Q: The target is a bacterial HTH arsR-type domain-containing protein: MTAIELGRRFLETTRGQIVALLRRGARTVEELARSLGLTDNAVRAHLATLERDGIVRQEGVRRGQGAGKPAVLYDVHPGAEPLLSRAYPPVLSAMLEVLVDELPPERADALLREVGRRLARDVGGRAGGDLEARLGAAAAVLNALGGEVDVVPDDGTWRLRGYACPLSATVARRPEVCRAVEALVTEVAGTPVTECCDRATRPRCCFAVTPVS

The starting design is a 94-residue minibinder: HILSPQEDRALRFSFELALEYLIDLKEENGGKPISKDEIREILERAFEDRQDIVPVSDEEFDEFADLFEENFADLDEDNIDDIKDQAVERYINF

In silico complex, binder last:
């Protein structure tokens, strides 16, 4: 049983069918009841729970063609959209599994490093300034991706140390993804770094400047 | 502790997914008991994509699994929201 299966089964429930219709456009209780073959009261009960749970909201009115008052329109709450759109994490996980499983390790490594270099280009490429400033820019990129990473002193040089890893869920399953992050940091900072991530209960980012020898 | 709107929304939706699946499973199995381990697995899958918003510890999963197991025999569409509210309260007070 998978997270995708849970989502699919939810959409088959009455409450889930209401959500699916509202994702296509705002609707009234009467319109939902007609579409689903339910009473207005059954729809109102579901909408009350969905509204309390923050999944839907009241959003305007629709003027009727008859003697009735204007009907309240319901819509998906904007804050709920990320919960309802869940395709990207499982697709990304599956793509990484295929990449690692079907390619020789050195080819998978090279492709993951290329991913990191492409991400670096998207954020403006190599940063300017001295080493500390360039590592600061790399830390800022990781923090924009959801990390909590600082530039810290390291015996006459610097390192990046993360208190939260931006890819922690993916890293827990496929640590090979750290090659992409390593390449991203290397490219933005303009200096080779070596990953030193801690494999504790929650993965933590660590990137040390590679010594010149 | 106090939940932000995003945390509260994610928490309630994840419990909804798990509880709706359990209702379907109960109907498919003719009401036979379900193991705590299976309930725990369902809960873990329901929270899998939202652990960054609403982190759930192993101890918390065990607590929710106990609650859902305790209520499984009577679980239906009429009491799903009450059980969901109880689970949310346990998360808040944990």
């Amino acid at each position: 049983m998978t997270a995708i299966e849970l989502g699919r089964r939810f959409l088959e429930t009455t409450r889930g069918q209401i959500v699916a219709l509202l994702r296509r456009g705002a609707r009234t209780v009467e319109e939902l009841a007609r579409s689903l073959g339910l009473t207005d009261n059954a729809v109102r009960a579901h909408l009350a729970t969905l509204e309390r749970d923050g999944i839907v909201r009241q959003e305007g009115v629709r003027r009727g063609q008859g003697a009735g008052k204007p009907a309240v329109l319901y819509d998906v709450h904007p804050g709920a959209e990320p919960l309802l759109s869940r395709a990207y994490p499982p697709v990304l996980s599956a793509m990484l599994e295929v990449l690692v499983d079907e390619l020789p390790p050195e080819r998978a490594d090279a492709l993951l490093r290329e991913v990191g270099r492409r991400l670096a280009r998207d954020v403006g490429g190599r940063a300017g300034g001295d080493l500390e400033a360039r590592l600061g820019a790399a830390a800022a990129v990781l923090n924009a991706l959801g990390g909590e990473v600082d530039v810290v002193p390291d015996d006459g040089t610097w390192r990046l140390r993360g208190y939260a890893c931006p890819l922690s869920a993916t890293v827990a399953r496929r640590p090979e993804v750290c090659r992409a992050v390593e390449a991203l940091v290397t490219e933005v900072a303009g200096t080779p770094v070596t990953e030193c991530c801690d494999r504790a209960t929650r993965p933590r980012c660590c990137f040390a400047v590679t010594p010149v020898s | 502790h106090i939940l932000s709107p995003q945390e509260d929304r994610a928490l309630r939706f994840s419990f909804e997914l798990a509880l709706e699946y359990l209702i379907d499973l109960k109907e498919e199995n003719g009401g036979k008991p379900i193991s705590k381990d299976e309930i725990r697995e369902i809960l873990e899958r329901a929270f899998e994509d939202r652990q960054d918003i609403v982190p759930v510890s192993d101890e918390e999963f065990d607590e929710f699994a106990d609650l859902f197991e305790e209520n499984f025999a009577d679980l239906d569409e009429d009491n799903i929201d009450d059980i969901k509210d109880q689970a949310v309260e346990r998360y808040i007070n944990f």

How does it sit?

A: Binder helix 1 supplies most of the interface: F13, L17 and Y21 cover a hydrophobic stretch formed by target M1, L6, F10, L83 and L84. Binder R12 and E16, with D81, K84 and D85 from helix 4, form salt bridges to a charged patch of target R15, R52 and D53. All structures and binding effects here are computed, not measured.

Q: Round one is Y21W, at a helix 1 tyrosine resting against target M1, L6 and R9. What does it do to the interaction?

A: It is predicted to loosen it greatly. No reliable bound arrangement emerges, so there are no new contacts to read. The larger indole may not fit the tyrosine's space.

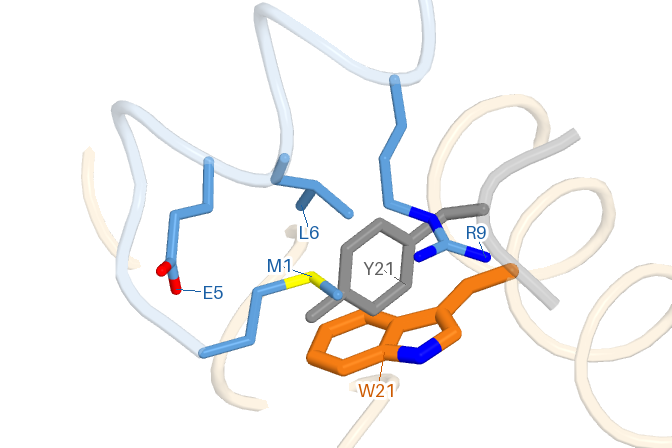
Y21W beside target M1, E5, L6 and R9, with the old side chain gray, the new one orange and target residues blue. These views use one predicted model apiece and draw its polar contacts as dashes; the discussion ignores those that don't recur across predictions.

Q: Binder R12, on helix 1, packs and forms a salt bridge with target D53, near the like-charged R52. Does R12N improve recognition?

A: No, predicted recognition worsens sharply. Asparagine still touches target D53 but cannot pair charges with it, and binder D81 stops packing against target T49. The bridge seems to outweigh any repulsion from target R52.

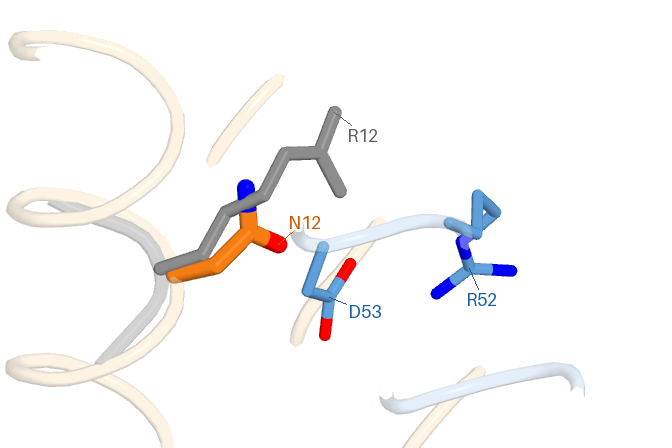
R12N with target R52 and D53.

Q: Binder A10, on helix 1, only grazes target L83. True or false: A10L binds less tightly than the running best.

A: True, as modelled. Leucine now presses against target L83, but binder R50 loses its packing there. The added bulk may simply displace an existing contact.

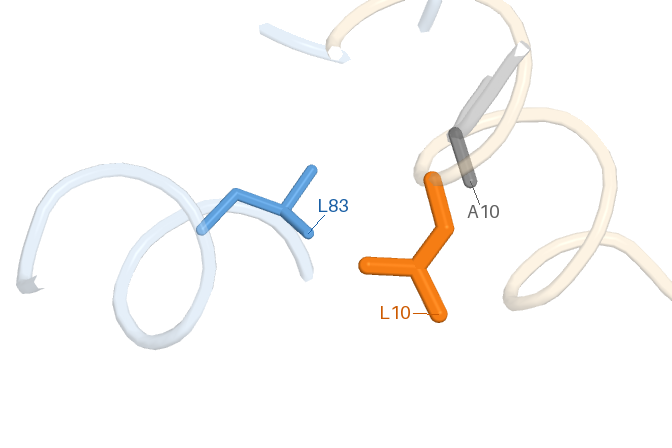
A10L with target L83.

Q: Binder I42, on helix 2, leans on target M1. Is complex formation favoured or disfavoured by I42F?

A: Disfavoured, in the prediction. Phenylalanine only brushes target M1 and L6, suggesting that a flat ring nestles here less well than a branched chain.

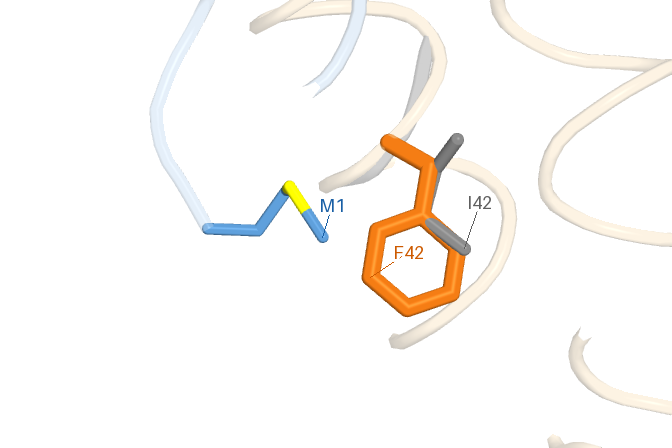
I42F with target M1, the old binder overlaid on the new pose.

Q: Y21K puts lysine where the binder's tyrosine meets target M1, L6 and R9. Is affinity enhanced over the running best?

A: No, predicted affinity is greatly diminished, and the binder's placement becomes uncertain. Losing the ring and bringing a positive charge near target R9 could both contribute.

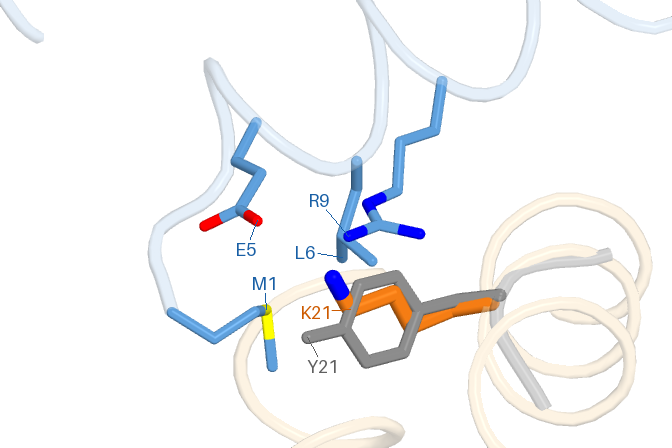
Y21K overlaid on the earlier pose, with target M1, E5, L6 and R9.

Q: Y21N offers those same target residues a small, neutral amide. What happens to the interaction?

A: It is computed to loosen severely, again without a dependable structure. Added charge therefore cannot be the only problem at this position; asparagine probably covers too little hydrophobic surface.

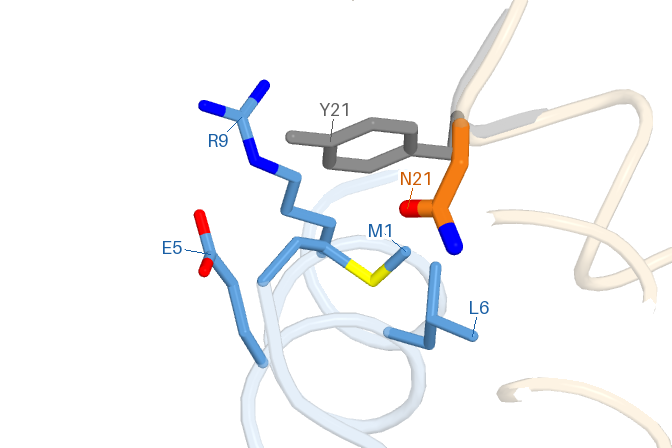
Y21N overlaid on the earlier pose, with target M1, E5, L6 and R9.

Q: Y21H keeps an aromatic ring at that site. Does recognition improve?

A: No, predicted recognition is far worse, with no trustworthy docking. Aromaticity alone appears insufficient. Tyrosine's size, shape or hydroxyl may matter, though these mutations do not separate them.

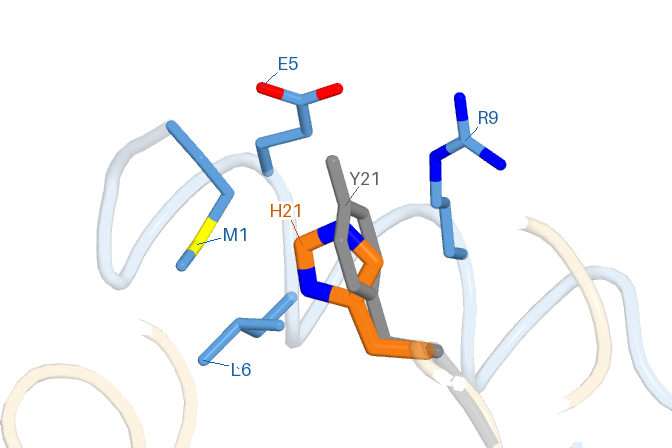
Y21H overlaid on the earlier pose, with target M1, E5, L6 and R9.

Q: Binder E28, on helix 1, makes a salt bridge to target R9. True or false: E28M binds less tightly.

A: False; predicted binding is roughly equal. Methionine finds no lasting partner, while binder R45 gains contact with target T2. This bridge looks dispensable, and the starting design remains the running best.

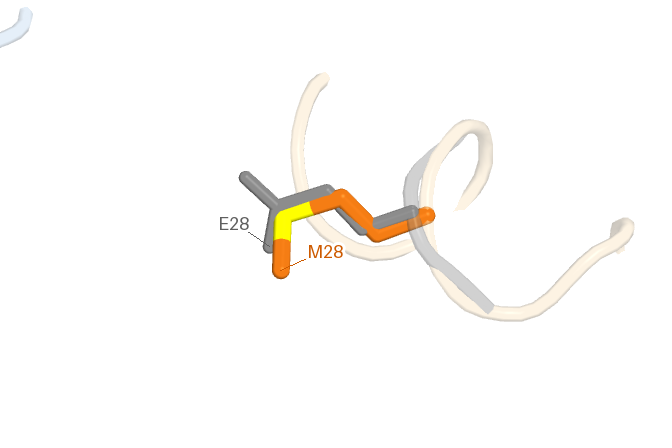
E28M, the old binder overlaid on the new pose, with no target residue near enough to draw.

Q: Binder L17, on helix 1, lies against target L6 and F10. Does L17M favour or disfavour complex formation?

A: Formation is predicted to be favoured, and L17M joins the running best. Methionine keeps both partners, and its flexible, unbranched chain may conform to them better. Elsewhere, binder R45 reaches target T2, while binder E7 approaches the like-charged target E148.

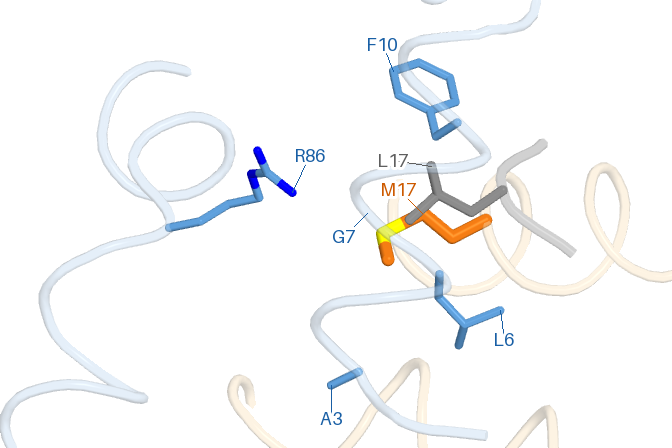
L17M with target A3, L6, G7, F10 and R86.

Q: Binder D24, on helix 1, has a salt bridge to target R9. Does D24Q enhance affinity?

A: Yes, predicted affinity is enhanced, so D24Q is carried forward with L17M. Glutamine packs along target R9 and hydrogen-bonds to both its side chain and backbone. Its longer reach and ability to donate as well as accept hydrogen bonds plausibly repay the lost charge. Binder Y91 also meets target R202, while binder E16 leaves target F10.

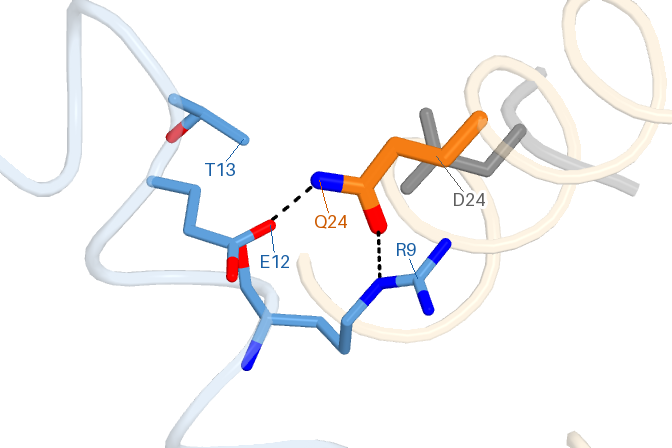
D24Q with target R9, E12 and T13.

Q: Binder S57 sits in a loop without a persistent target contact. What does S57K do to the interaction?

A: Nothing notable; the modelled interaction holds. Lysine finds no stable partner either, which probably explains the indifference, though binder Y91 loses target R202. Serine stays.

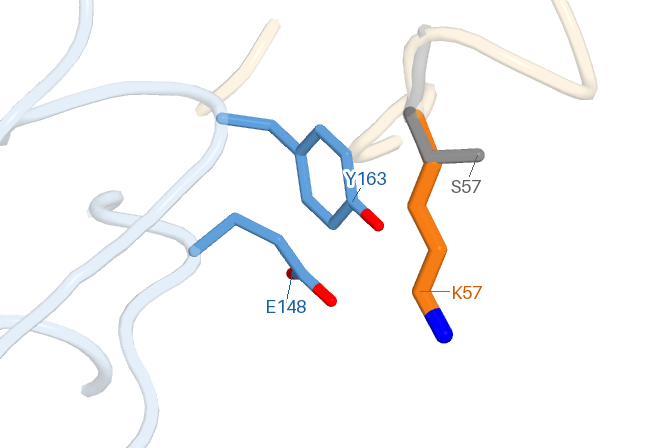
S57K with target E148 and Y163, the old binder overlaid on the new pose.

Q: Binder E16, on helix 1, bridges to target R15 but lies near the like-charged D53. Does E16I improve recognition?

A: No; predicted recognition is essentially unaffected, and glutamate stays. Isoleucine packs against target R15, and binder E20 takes over the salt bridge, possibly compensating. Among other shifts, hydrogen bonds disappear from binder Q24 to the target R9 side chain and from binder D81 to target T49.

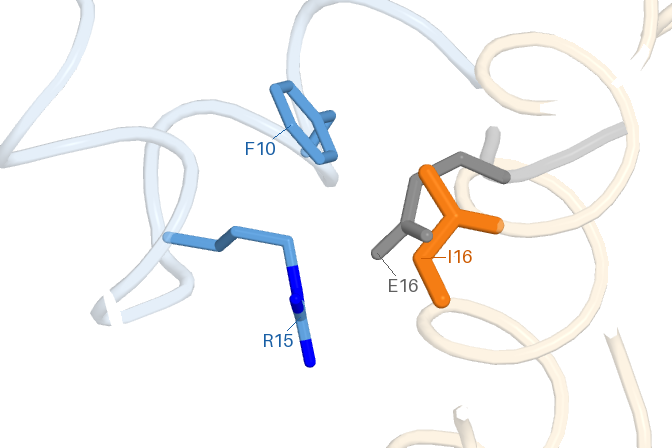
E16I with target F10 and R15.

Q: Binder F13, on helix 1, touches target F10, I55, L83 and L84. True or false: F13L binds less tightly than the running best.

A: False; computed binding is about equal, and the mutation is not kept. Leucine retains only target F10 and L83. Gains elsewhere may offset this: binder Q6 hydrogen-bonds to the target G79 backbone, binder R9 does so to target H77, and binder A10 packs against target L83.

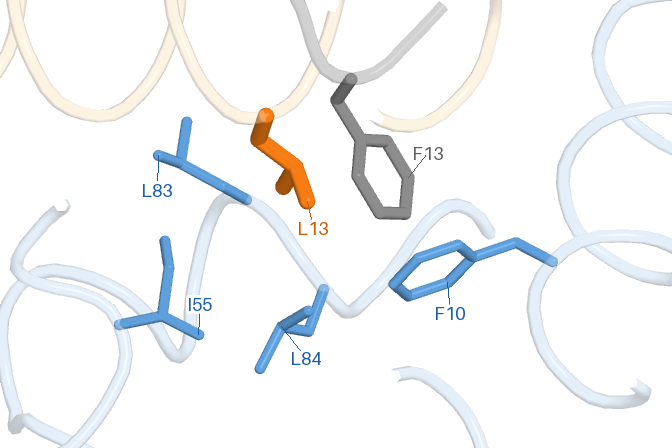
F13L with target F10, I55, L83 and L84.

Q: Binder Y91, on helix 4, rests on target R202. Is complex formation favoured or disfavoured by Y91F?

A: Neither, by prediction, so tyrosine stays. Without the hydroxyl, the ring has no consistent target contact, suggesting that this one contributes little.

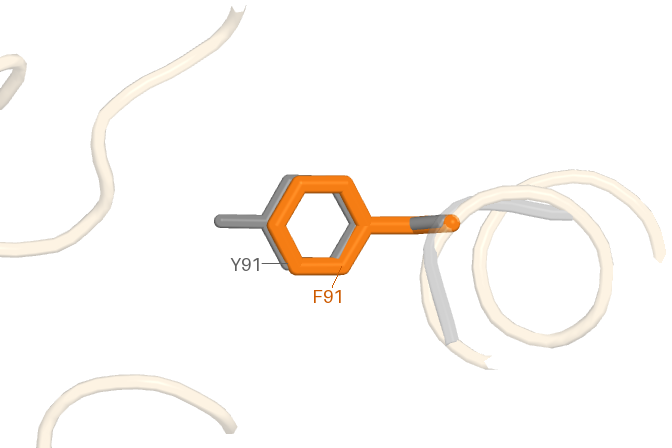
Y91F, the old binder overlaid on the new pose, with no target residue near enough to draw.

Q: M17Y replaces the binder methionine lying against target L6 and F10. Is affinity enhanced?

A: No, expected affinity falls steeply. Tyrosine keeps both partners and adds target R86, but the binder shifts, and its R45, D81 and Y91 lose their packing on target T2, T49 and R202, respectively. The rigid ring probably fits only by moving the rest of the interface.

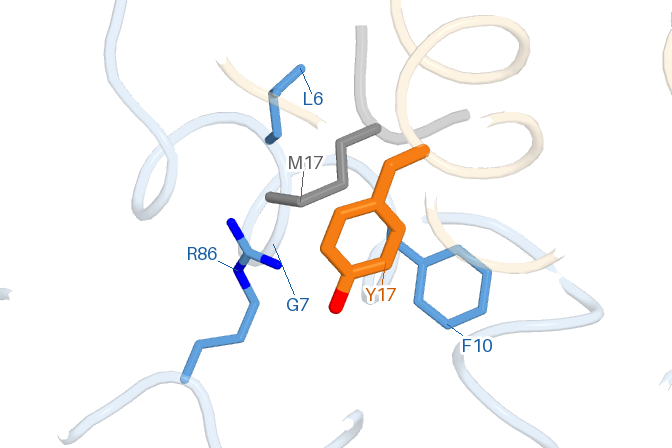
M17Y with target L6, G7, F10 and R86.

Q: With M17 and Q24 in place, binder Y21 still meets target M1, L6 and R9. What does Y21W do in this setting?

A: It again greatly loosens the predicted interaction, leaving no credible bound structure. The changed neighbours apparently make tryptophan no easier to accommodate.

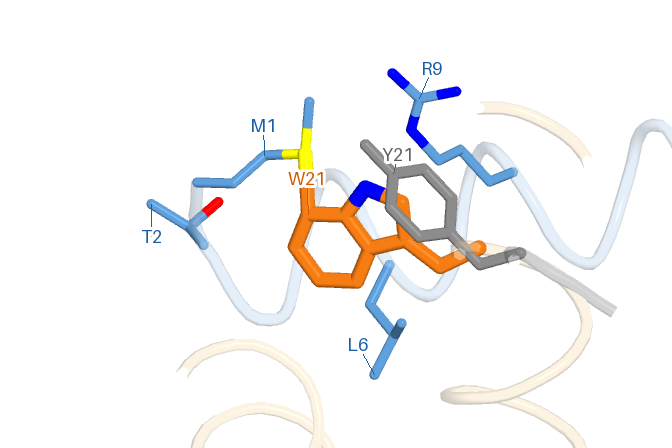
Y21W with target M1, T2, L6 and R9.

Q: Binder K84, on helix 4, bridges to target D53, close to the positive target R15 and R52. Does K84R improve recognition?

A: No, modelled recognition is much worse. Arginine keeps the bridge and the same charged neighbours, but binder D81 loses both its hydrogen bond and its packing with target T49. The broader guanidinium may crowd the patch, though the contacts do not fully explain so large a drop.

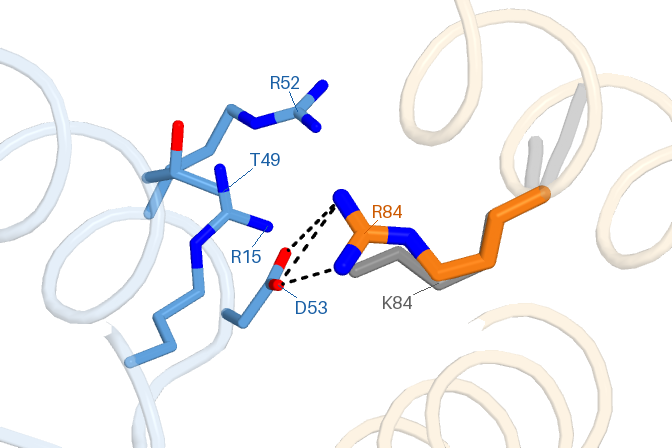
K84R with target R15, T49, R52 and D53.

Q: R12I replaces the binder arginine paired with target D53, near target R52. True or false: it binds less tightly than the running best.

A: True, according to the prediction. Like asparagine, isoleucine touches target D53 without a salt bridge, and binder D81 loses its packing on target T49. Both mutations suggest that the charge pair matters.

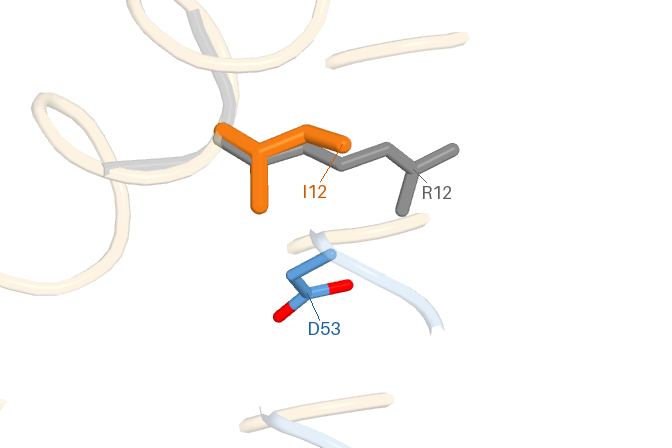
R12I with target D53, the old binder overlaid on the new pose.

Q: Which design is best overall?

A: The one carrying L17M and D24Q, predicted to bind far better than the start: HILSPQEDRALRFSFEMALEYLIQLKEENGGKPISKDEIREILERAFEDRQDIVPVSDEEFDEFADLFEENFADLDEDNIDDIKDQAVERYINF

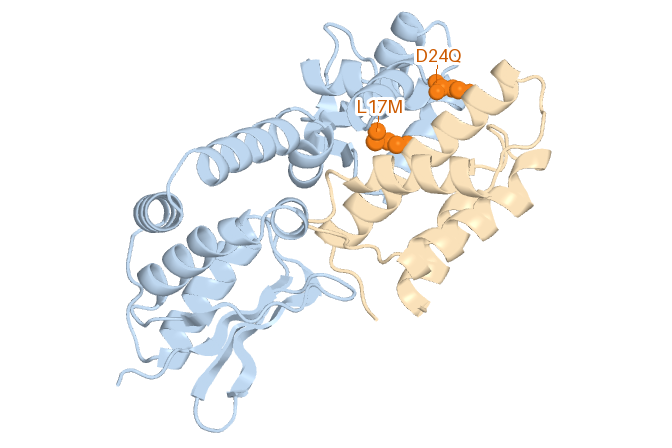
The whole final complex, with the target pale blue, the binder pale orange and the L17M and D24Q side chains as orange spheres.

Q: What does this target want from a binder?

A: The predictions favour a closely fitted helix 1: tyrosine at 21 against target M1, L6 and R9, flexible methionine at 17 against target L6 and F10, and glutamine at 24 hydrogen-bonding to target R9. At binder position 13, either phenylalanine or leucine serves. They also favour arginine at 12 and lysine at 84, both paired with target D53, while binder D81 rests on target T49. The mutations tried at binder 16, 28, 57 and 91 make little predicted difference. The changes they disfavour are replacing binder Y21, removing the charge at 12, swapping lysine for arginine at 84, and adding bulk with leucine at 10, tyrosine at 17 or phenylalanine at 42.